Interviewer: The target is DOPA 4,5-dioxygenase from Abyssibacter, and the site is mainly a helix and the loop that follows it. The binder is an antibody Fv.

Target sequence: MIVQAASHPAWFHLHIYFDAQTQATARQLRQQILMEDWPLAYVGTLIPHAIGPHPRPMFELHAASAHLDAVCARLEARRGPHSVLIHPVQADEYAAHTRDARWLGPALALRLDRL

Starting design: VH: QVQLQESGPGLVKPSETLSLTCTVSGGSVSTENVAWGWIRQPPGKGLEWIGSILHSGSTLYNPSLKSRVTISVDTSKNQFSLKMNSMTAADTAVYYCARFRSIYINPVVTLLASRNTYWGQGTLVTVSS VL: QSALTQPPSVSGAPGQRVAISCTGSSANISEDIFVHWYQQLPRTAPKLLIYGNNFRASGVPDRFSGSQSGTSASLVITGLQPEDEADYFCQSFDRSLGAIVFGTGTKVTVL

Folding the sequences together gives this model.
Amino acid sequence: MIVQAASHPAWFHLHIYFDAQTQATARQLRQQILMEDWPLAYVGTLIPHAIGPHPRPMFELHAASAHLDAVCARLEARRGPHSVLIHPVQADEYAAHTRDARWLGPALALRLDRL
Amino acid sequence: QVQLQESGPGLVKPSETLSLTCTVSGGSVSTENVAWGWIRQPPGKGLEWIGSILHSGSTLYNPSLKSRVTISVDTSKNQFSLKMNSMTAADTAVYYCARFRSIYINPVVTLLASRNTYWGQGTLVTVSS
Amino acid sequence: QSALTQPPSVSGAPGQRVAISCTGSSANISEDIFVHWYQQLPRTAPKLLIYGNNFRASGVPDRFSGSQSGTSASLVITGLQPEDEADYFCQSFDRSLGAIVFGTGTKVTVL
Repeated sequence: MIVQAASHPAWFHLHIYFDAQTQATARQLRQQILMEDWPLAYVGTLIPHAIGPHPRPMFELHAASAHLDAVCARLEARRGPHSVLIHPVQADEYAAHTRDARWLGPALALRLDRL
Repeated sequence: QVQLQESGPGLVKPSETLSLTCTVSGGSVSTENVAWGWIRQPPGKGLEWIGSILHSGSTLYNPSLKSRVTISVDTSKNQFSLKMNSMTAADTAVYYCARFRSIYINPVVTLLASRNTYWGQGTLVTVSS
Repeated sequence: QSALTQPPSVSGAPGQRVAISCTGSSANISEDIFVHWYQQLPRTAPKLLIYGNNFRASGVPDRFSGSQSGTSASLVITGLQPEDEADYFCQSFDRSLGAIVFGTGTKVTVL
């Protein structure tokens, strides 16, 4: 029996990772995102350490599903060395960070036991 | 390119209500992540933000003016408006409308200038009998 | 503080460098609270000059630059020209008030 797919998510979170050597570049990217009016509902502050499932420093963006492709296209062009995790917001957070996740740039090993 | 134009009376009697309208062209008053604001400048003095209305319909007001101010949007006319009650001589100023970015930056909604910030030309409002 | 503090005036000769400070508090100037700058010529609307601390608005020459450090920001004009004589205002967002705030204004005089 084929199980019907889950409903489409309304929201996506994007995580832009950095390290000590690229913190300045991440701050500049975040500033560009804010100043160039990217279609986002939320832009997080830089978190300079690993937190929860995130193995490196990062900042977070929230995009409505309708805007995700535009945000991702801009990130493809602008992210430079920064890996980006893109995941749906849904009740099954493990699937959101694994099966349903997308990466721009090199994928990182998430701390899945911390979800 | 987005343009903004203030309209309304140039003279208001003391104690009456000021009503100003800003017409938006080259863009939509319904644009997401935009705040539509009113700013005033008494002659020879500095700039004072009056308030802004967000796409959601939420409003932010200058706390010192909040009790007298209402900002609203008319999407059918692509306009937003200012009403200010109980005008006095101290309210004589040039009134500007402006477009700002609105975005949530932990822990509050934040209003920013950005590459798409635009101001109207301003309209002088004199409060005199 | 409901207003950002600026010097009332600064002056310089043509070709010189002037700097205008904008002083606030952690509620309205910080690493995550950006400062914007406006030029206002006599009897005209304010014109956006610098946004997001250091981004130049369209058509603004690169002799205008901005920076932010701690709870202060600075606008610098190099190669000062007679047409730079104007009032300059900083702007930020005060997180404790939930309000846009402007600086007290600085008149730049070209000698």

How do the two meet?

Designer: The heavy chain's CDR-H3 lies along target residues L34 to V43, while the light chain covers the helix from R27 to M35. Antibody residues carry HC or LC and are numbered sequentially along each chain; unprefixed residues are the target's. All structures and outcomes here come from computation, not from measurement. Each mutant is compared with the template, the best design so far.

Interviewer: What does HC R101K + HC L112I do in CDR-H3?

Designer: It underperforms in silico. Lysine reaches the target's backbone but lacks the arginine's salt bridge to D37, and HC S114 loses its hydrogen bond there too. Isoleucine's closer fit against L34 and a new salt bridge from HC R115 to E36 apparently do not compensate.

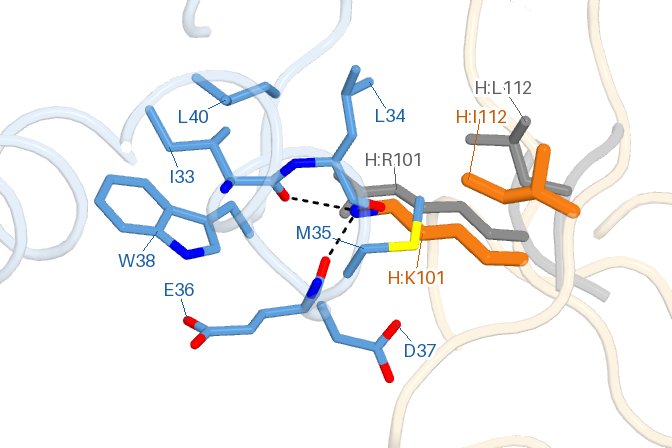
HC R101K + HC L112I near L34 and D37, with old side chains gray, new ones orange and target residues blue. Throughout, dashed lines are the polar contacts of just the one model drawn; the text counts only contacts that most of the models share.

Interviewer: And HC R101V alone?

Designer: Predicted binding is about the same, so the template stays. Valine rests against D37 without the salt bridge or backbone hydrogen bonds, which suggests these are dispensable.

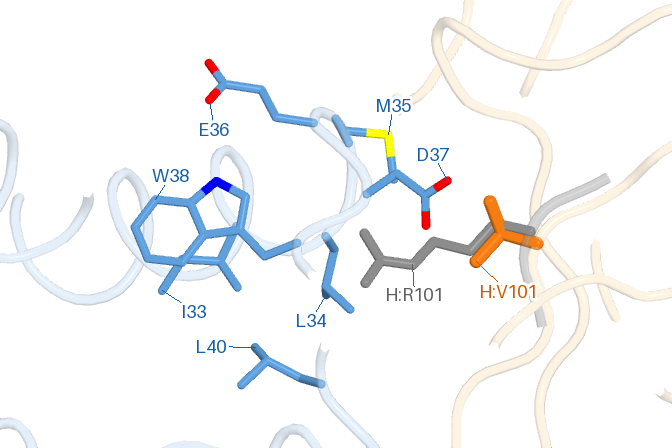
HC R101V beside L34, D37 and W38.

Interviewer: What about LC F55G, in CDR-L2?

Designer: That is predicted to weaken binding. The phenyl ring covers Q31, Q32 and M35, whereas glycine makes no lasting contact, probably leaving this face of the helix exposed.

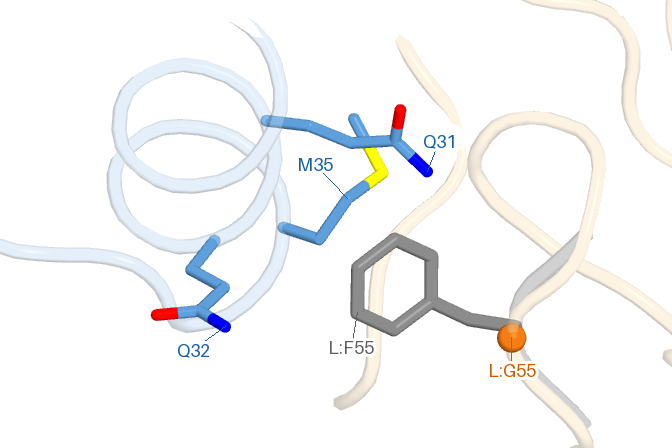
LC F55G facing Q31, Q32 and M35.

Interviewer: How does HC N116L fare, near the end of CDR-H3?

Designer: It is computed to be strongly unfavorable. Asparagine hydrogen-bonds to D37, and leucine has no donor to offer that carboxylate. This is a plausible cause, though the mutant cannot be placed reliably on the target.

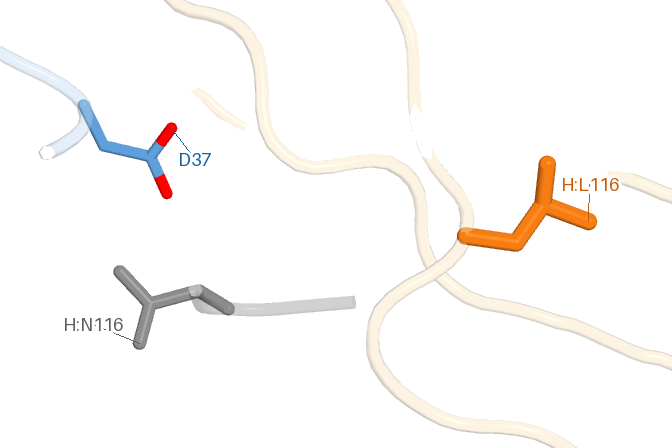
HC N116L near D37, laid onto the template's pose.

Interviewer: And HC N106G, in the middle of that loop?

Designer: It outperforms in silico and becomes the template. Asparagine leans on Y42, while glycine forms a main-chain hydrogen bond with V43. Dropping the side chain probably lets the backbones approach each other.

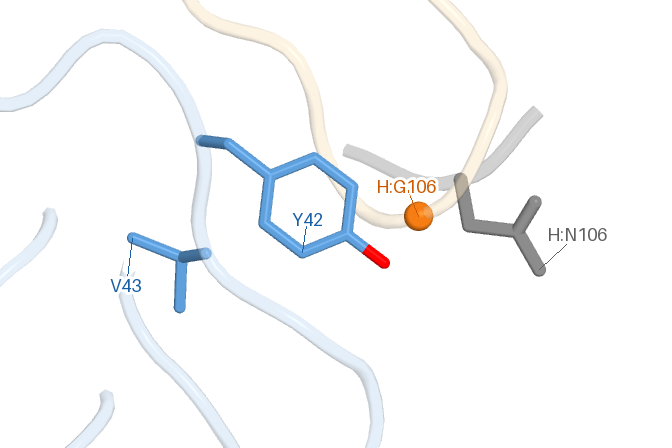
HC N106G beside Y42 and V43.

Interviewer: What happens with HC G106F + HC R115F?

Designer: Predicted binding is far weaker, and no trustworthy pose emerges. In the template, glycine bonds to V43, and arginine bonds backbone to backbone with M35 while lying against E36. Bulky rings could disturb either spot.

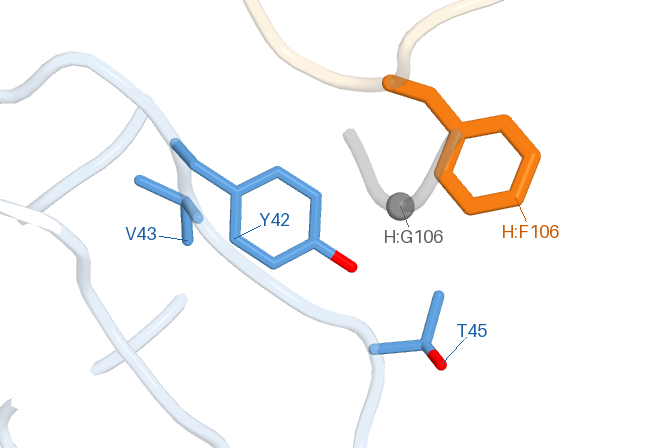
HC G106F near Y42, V43 and T45.

Interviewer: How about HC R101K + HC L112Y?

Designer: The pair is computed to be unfavorable. Tyrosine engages L34 and M35, which leucine only grazes. Lysine keeps the D37 salt bridge but loses the backbone bonds, and HC S114 and HC R115 lose contacts with M35, so the loop may be shifting.

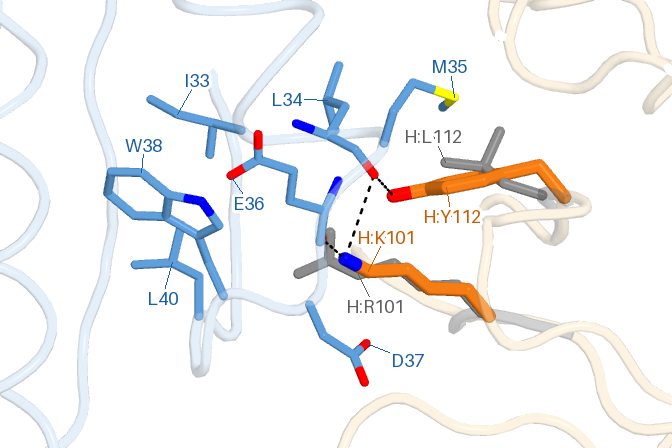
HC R101K + HC L112Y around L34, M35 and D37.

Interviewer: What of HC Y104R + LC F55W?

Designer: It is roughly neutral in silico and is not kept. Like tyrosine, arginine lies against Y42 and pairs with the V43 backbone, though the A41 bond goes. Tryptophan still covers Q32 and M35, trading Q31 for E36. Both seem to preserve the main roles.

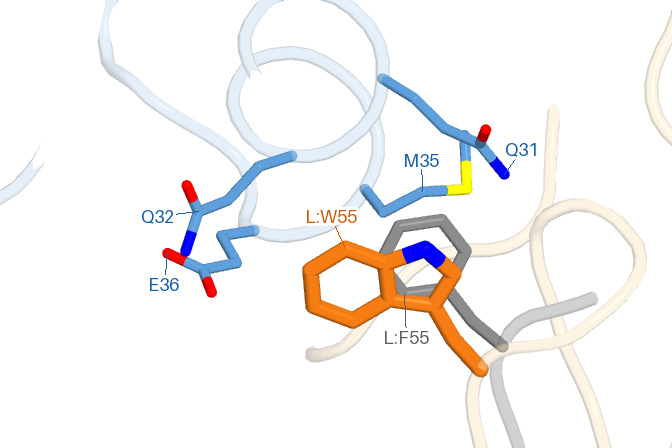
LC F55W beside Q31, Q32, M35 and E36.

Interviewer: And HC G106Y + HC N116H?

Designer: This mutant underperforms in silico. Tyrosine touches Y42 but gives up the V43 backbone bond, while histidine meets D37 without asparagine's hydrogen bond. Either loss could be responsible.

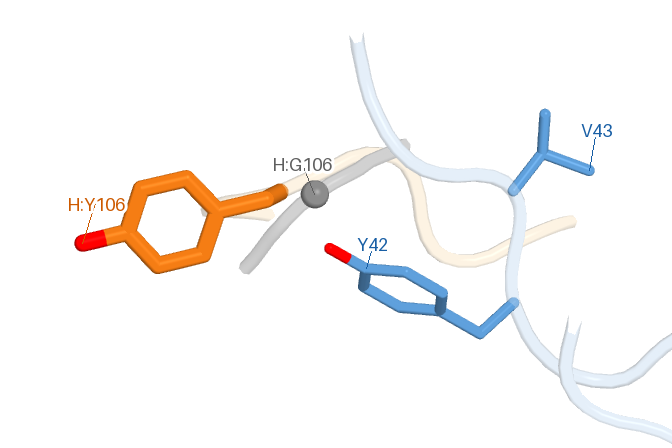
HC G106Y next to Y42 and V43.

Interviewer: What does HC I105K + LC F34R do?

Designer: It is predicted to weaken binding sharply, leaving the pose unresolved. The original isoleucine and the CDR-L1 phenylalanine both contact L34, with the ring also covering Q31 and M35. Positive charges probably suit this largely hydrophobic patch poorly, especially near R27 and R30.

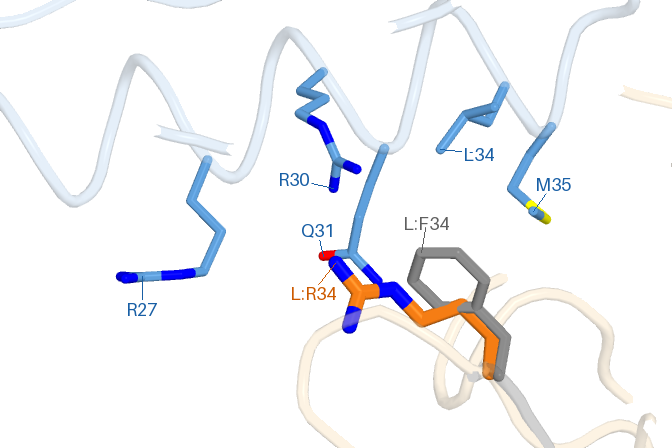
LC F34R near R30, Q31, L34 and M35, laid onto the template's pose.

Interviewer: How does HC Y104I + HC G106M compare?

Designer: It underperforms by a wide margin in silico. Isoleucine retains tyrosine's contacts with Y42 and V43, but not the A41 bond. Methionine exchanges glycine's V43 bond for contact with Y42, so reduced backbone pairing is a likely explanation.

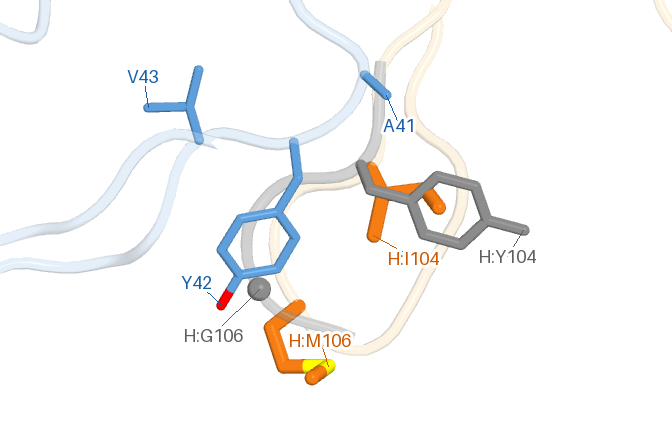
HC Y104I + HC G106M along A41, Y42 and V43.

Interviewer: And HC R101T + HC R115Y?

Designer: That is computed to be highly unfavorable, with no dependable pose to inspect. Both arginines sit by the acidic E36 and D37. Since valine is tolerated at HC 101, suspicion falls on the tyrosine or on losing both charges together, but neither is isolated.

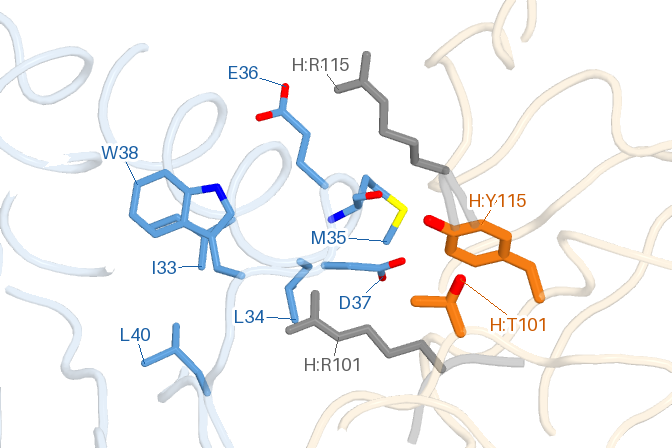
HC R101T + HC R115Y near M35, E36 and D37, laid onto the template's pose.

Interviewer: What about HC G106L + LC N54Y?

Designer: Predicted binding is much weaker. The CDR-L2 tyrosine hydrogen-bonds to Q31, which asparagine only brushes in this template. However, leucine loses the V43 bond and hardly reaches Y42, and HC Y104 loses its A41 bond, again pointing to disturbed backbone pairing.

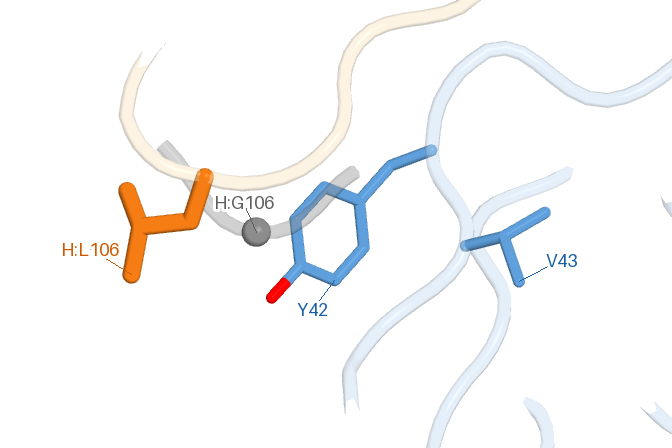
HC G106L beside Y42 and V43.

Interviewer: How does HC V109L + HC S114T fare?

Designer: It is computed to be favorable, and both substitutions enter the template. Threonine keeps serine's M35 contact and D37 hydrogen bond, and also packs against D37, plausibly thanks to its extra methyl. HC 109 has no persistent target contact either way, though it might influence the shape of CDR-H3.

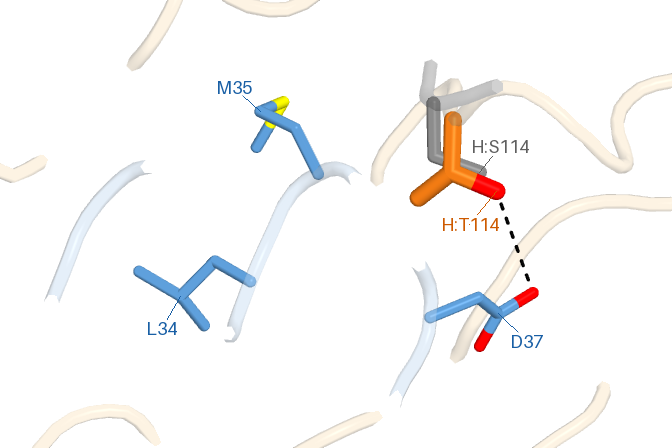
HC S114T near L34, M35 and D37.

Interviewer: And HC R101H + HC R115K?

Designer: Predicted binding is essentially unchanged, so the arginines stay. Histidine hydrogen-bonds to D37 in place of the salt bridge, and lysine reproduces the contacts with M35 and E36 while conserving the charge.

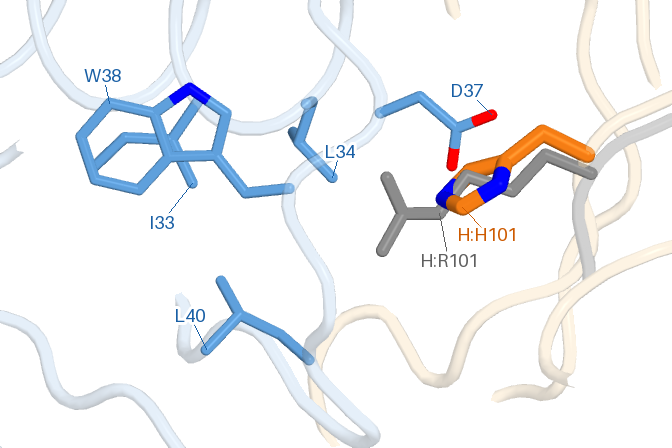
HC R101H beside D37, W38 and L40.

Interviewer: What happens with HC I103V + HC A113V?

Designer: The pair is predicted to strengthen binding and is carried forward. HC V103 keeps L34 but lets go of L40 and A41, while HC N33 now meets A41 and HC L112 settles against L34. HC 113 only skims M35, before and after. The loop may seat better, but the contacts do not show which substitution matters.

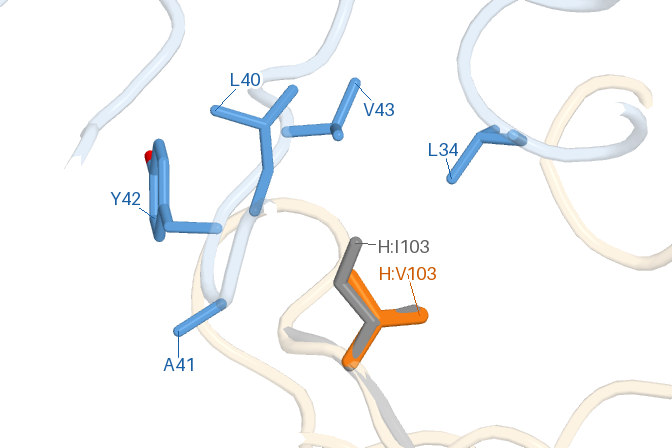
HC I103V near L34, L40 and A41.

Interviewer: What about HC Y104M + HC I105M?

Designer: It underperforms in silico. The methionines preserve the contacts with L34 and A41 to V43, and HC R101 merely stops packing against D37, so the contacts leave this largely unexplained.

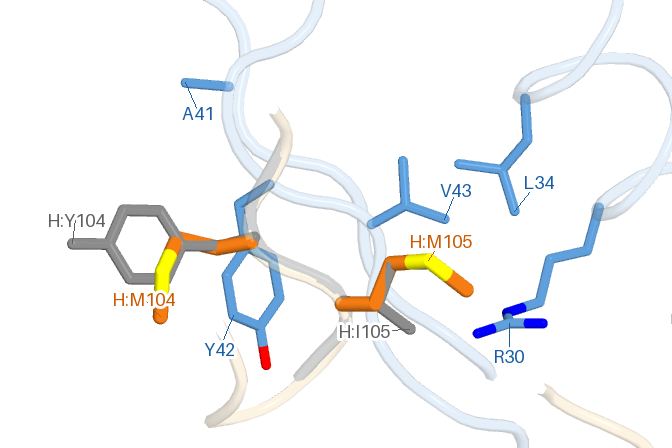
HC Y104M + HC I105M beside L34, A41, Y42 and V43.

Interviewer: Which design is best overall?

Designer: The one carrying HC I103V + HC N106G + HC V109L + HC A113V + HC S114T. It far outperforms the start in silico, and its interface is predicted with confidence.

Final design: VH: QVQLQESGPGLVKPSETLSLTCTVSGGSVSTENVAWGWIRQPPGKGLEWIGSILHSGSTLYNPSLKSRVTISVDTSKNQFSLKMNSMTAADTAVYYCARFRSVYIGPVLTLLVTRNTYWGQGTLVTVSS VL: QSALTQPPSVSGAPGQRVAISCTGSSANISEDIFVHWYQQLPRTAPKLLIYGNNFRASGVPDRFSGSQSGTSASLVITGLQPEDEADYFCQSFDRSLGAIVFGTGTKVTVL

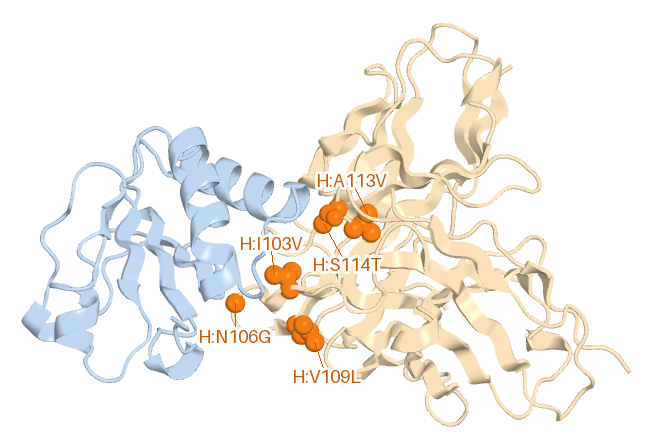
The whole final complex, with the target pale blue, the binder pale orange and side chains that differ from the start as orange spheres.

Interviewer: What does this target want from a binder?

Designer: The predictions favor backbone pairing with A41 and V43, through HC 104 and a glycine at HC 106. They favor hydrophobic cover for L34 and M35, supplied here by aliphatic HC V103, HC I105 and HC L112 and by aromatic LC F34, LC Y51 and LC F55.

At D37 they favor small hydrogen-bond donors, HC T114 and HC N116, while HC 101 can do without its charge. The best design also keeps a basic HC 115 beside E36, and acidic LC E31 and LC D32 opposite R27 and R30, although no mutant probes those acids.

The predictions argue directly against leucine at HC 116 and glycine at LC 55. With less certainty, because the substitutions come in pairs, they argue against bulk at HC 106, aromatic rings at HC 115, lysine at HC 101 and positive charges over L34.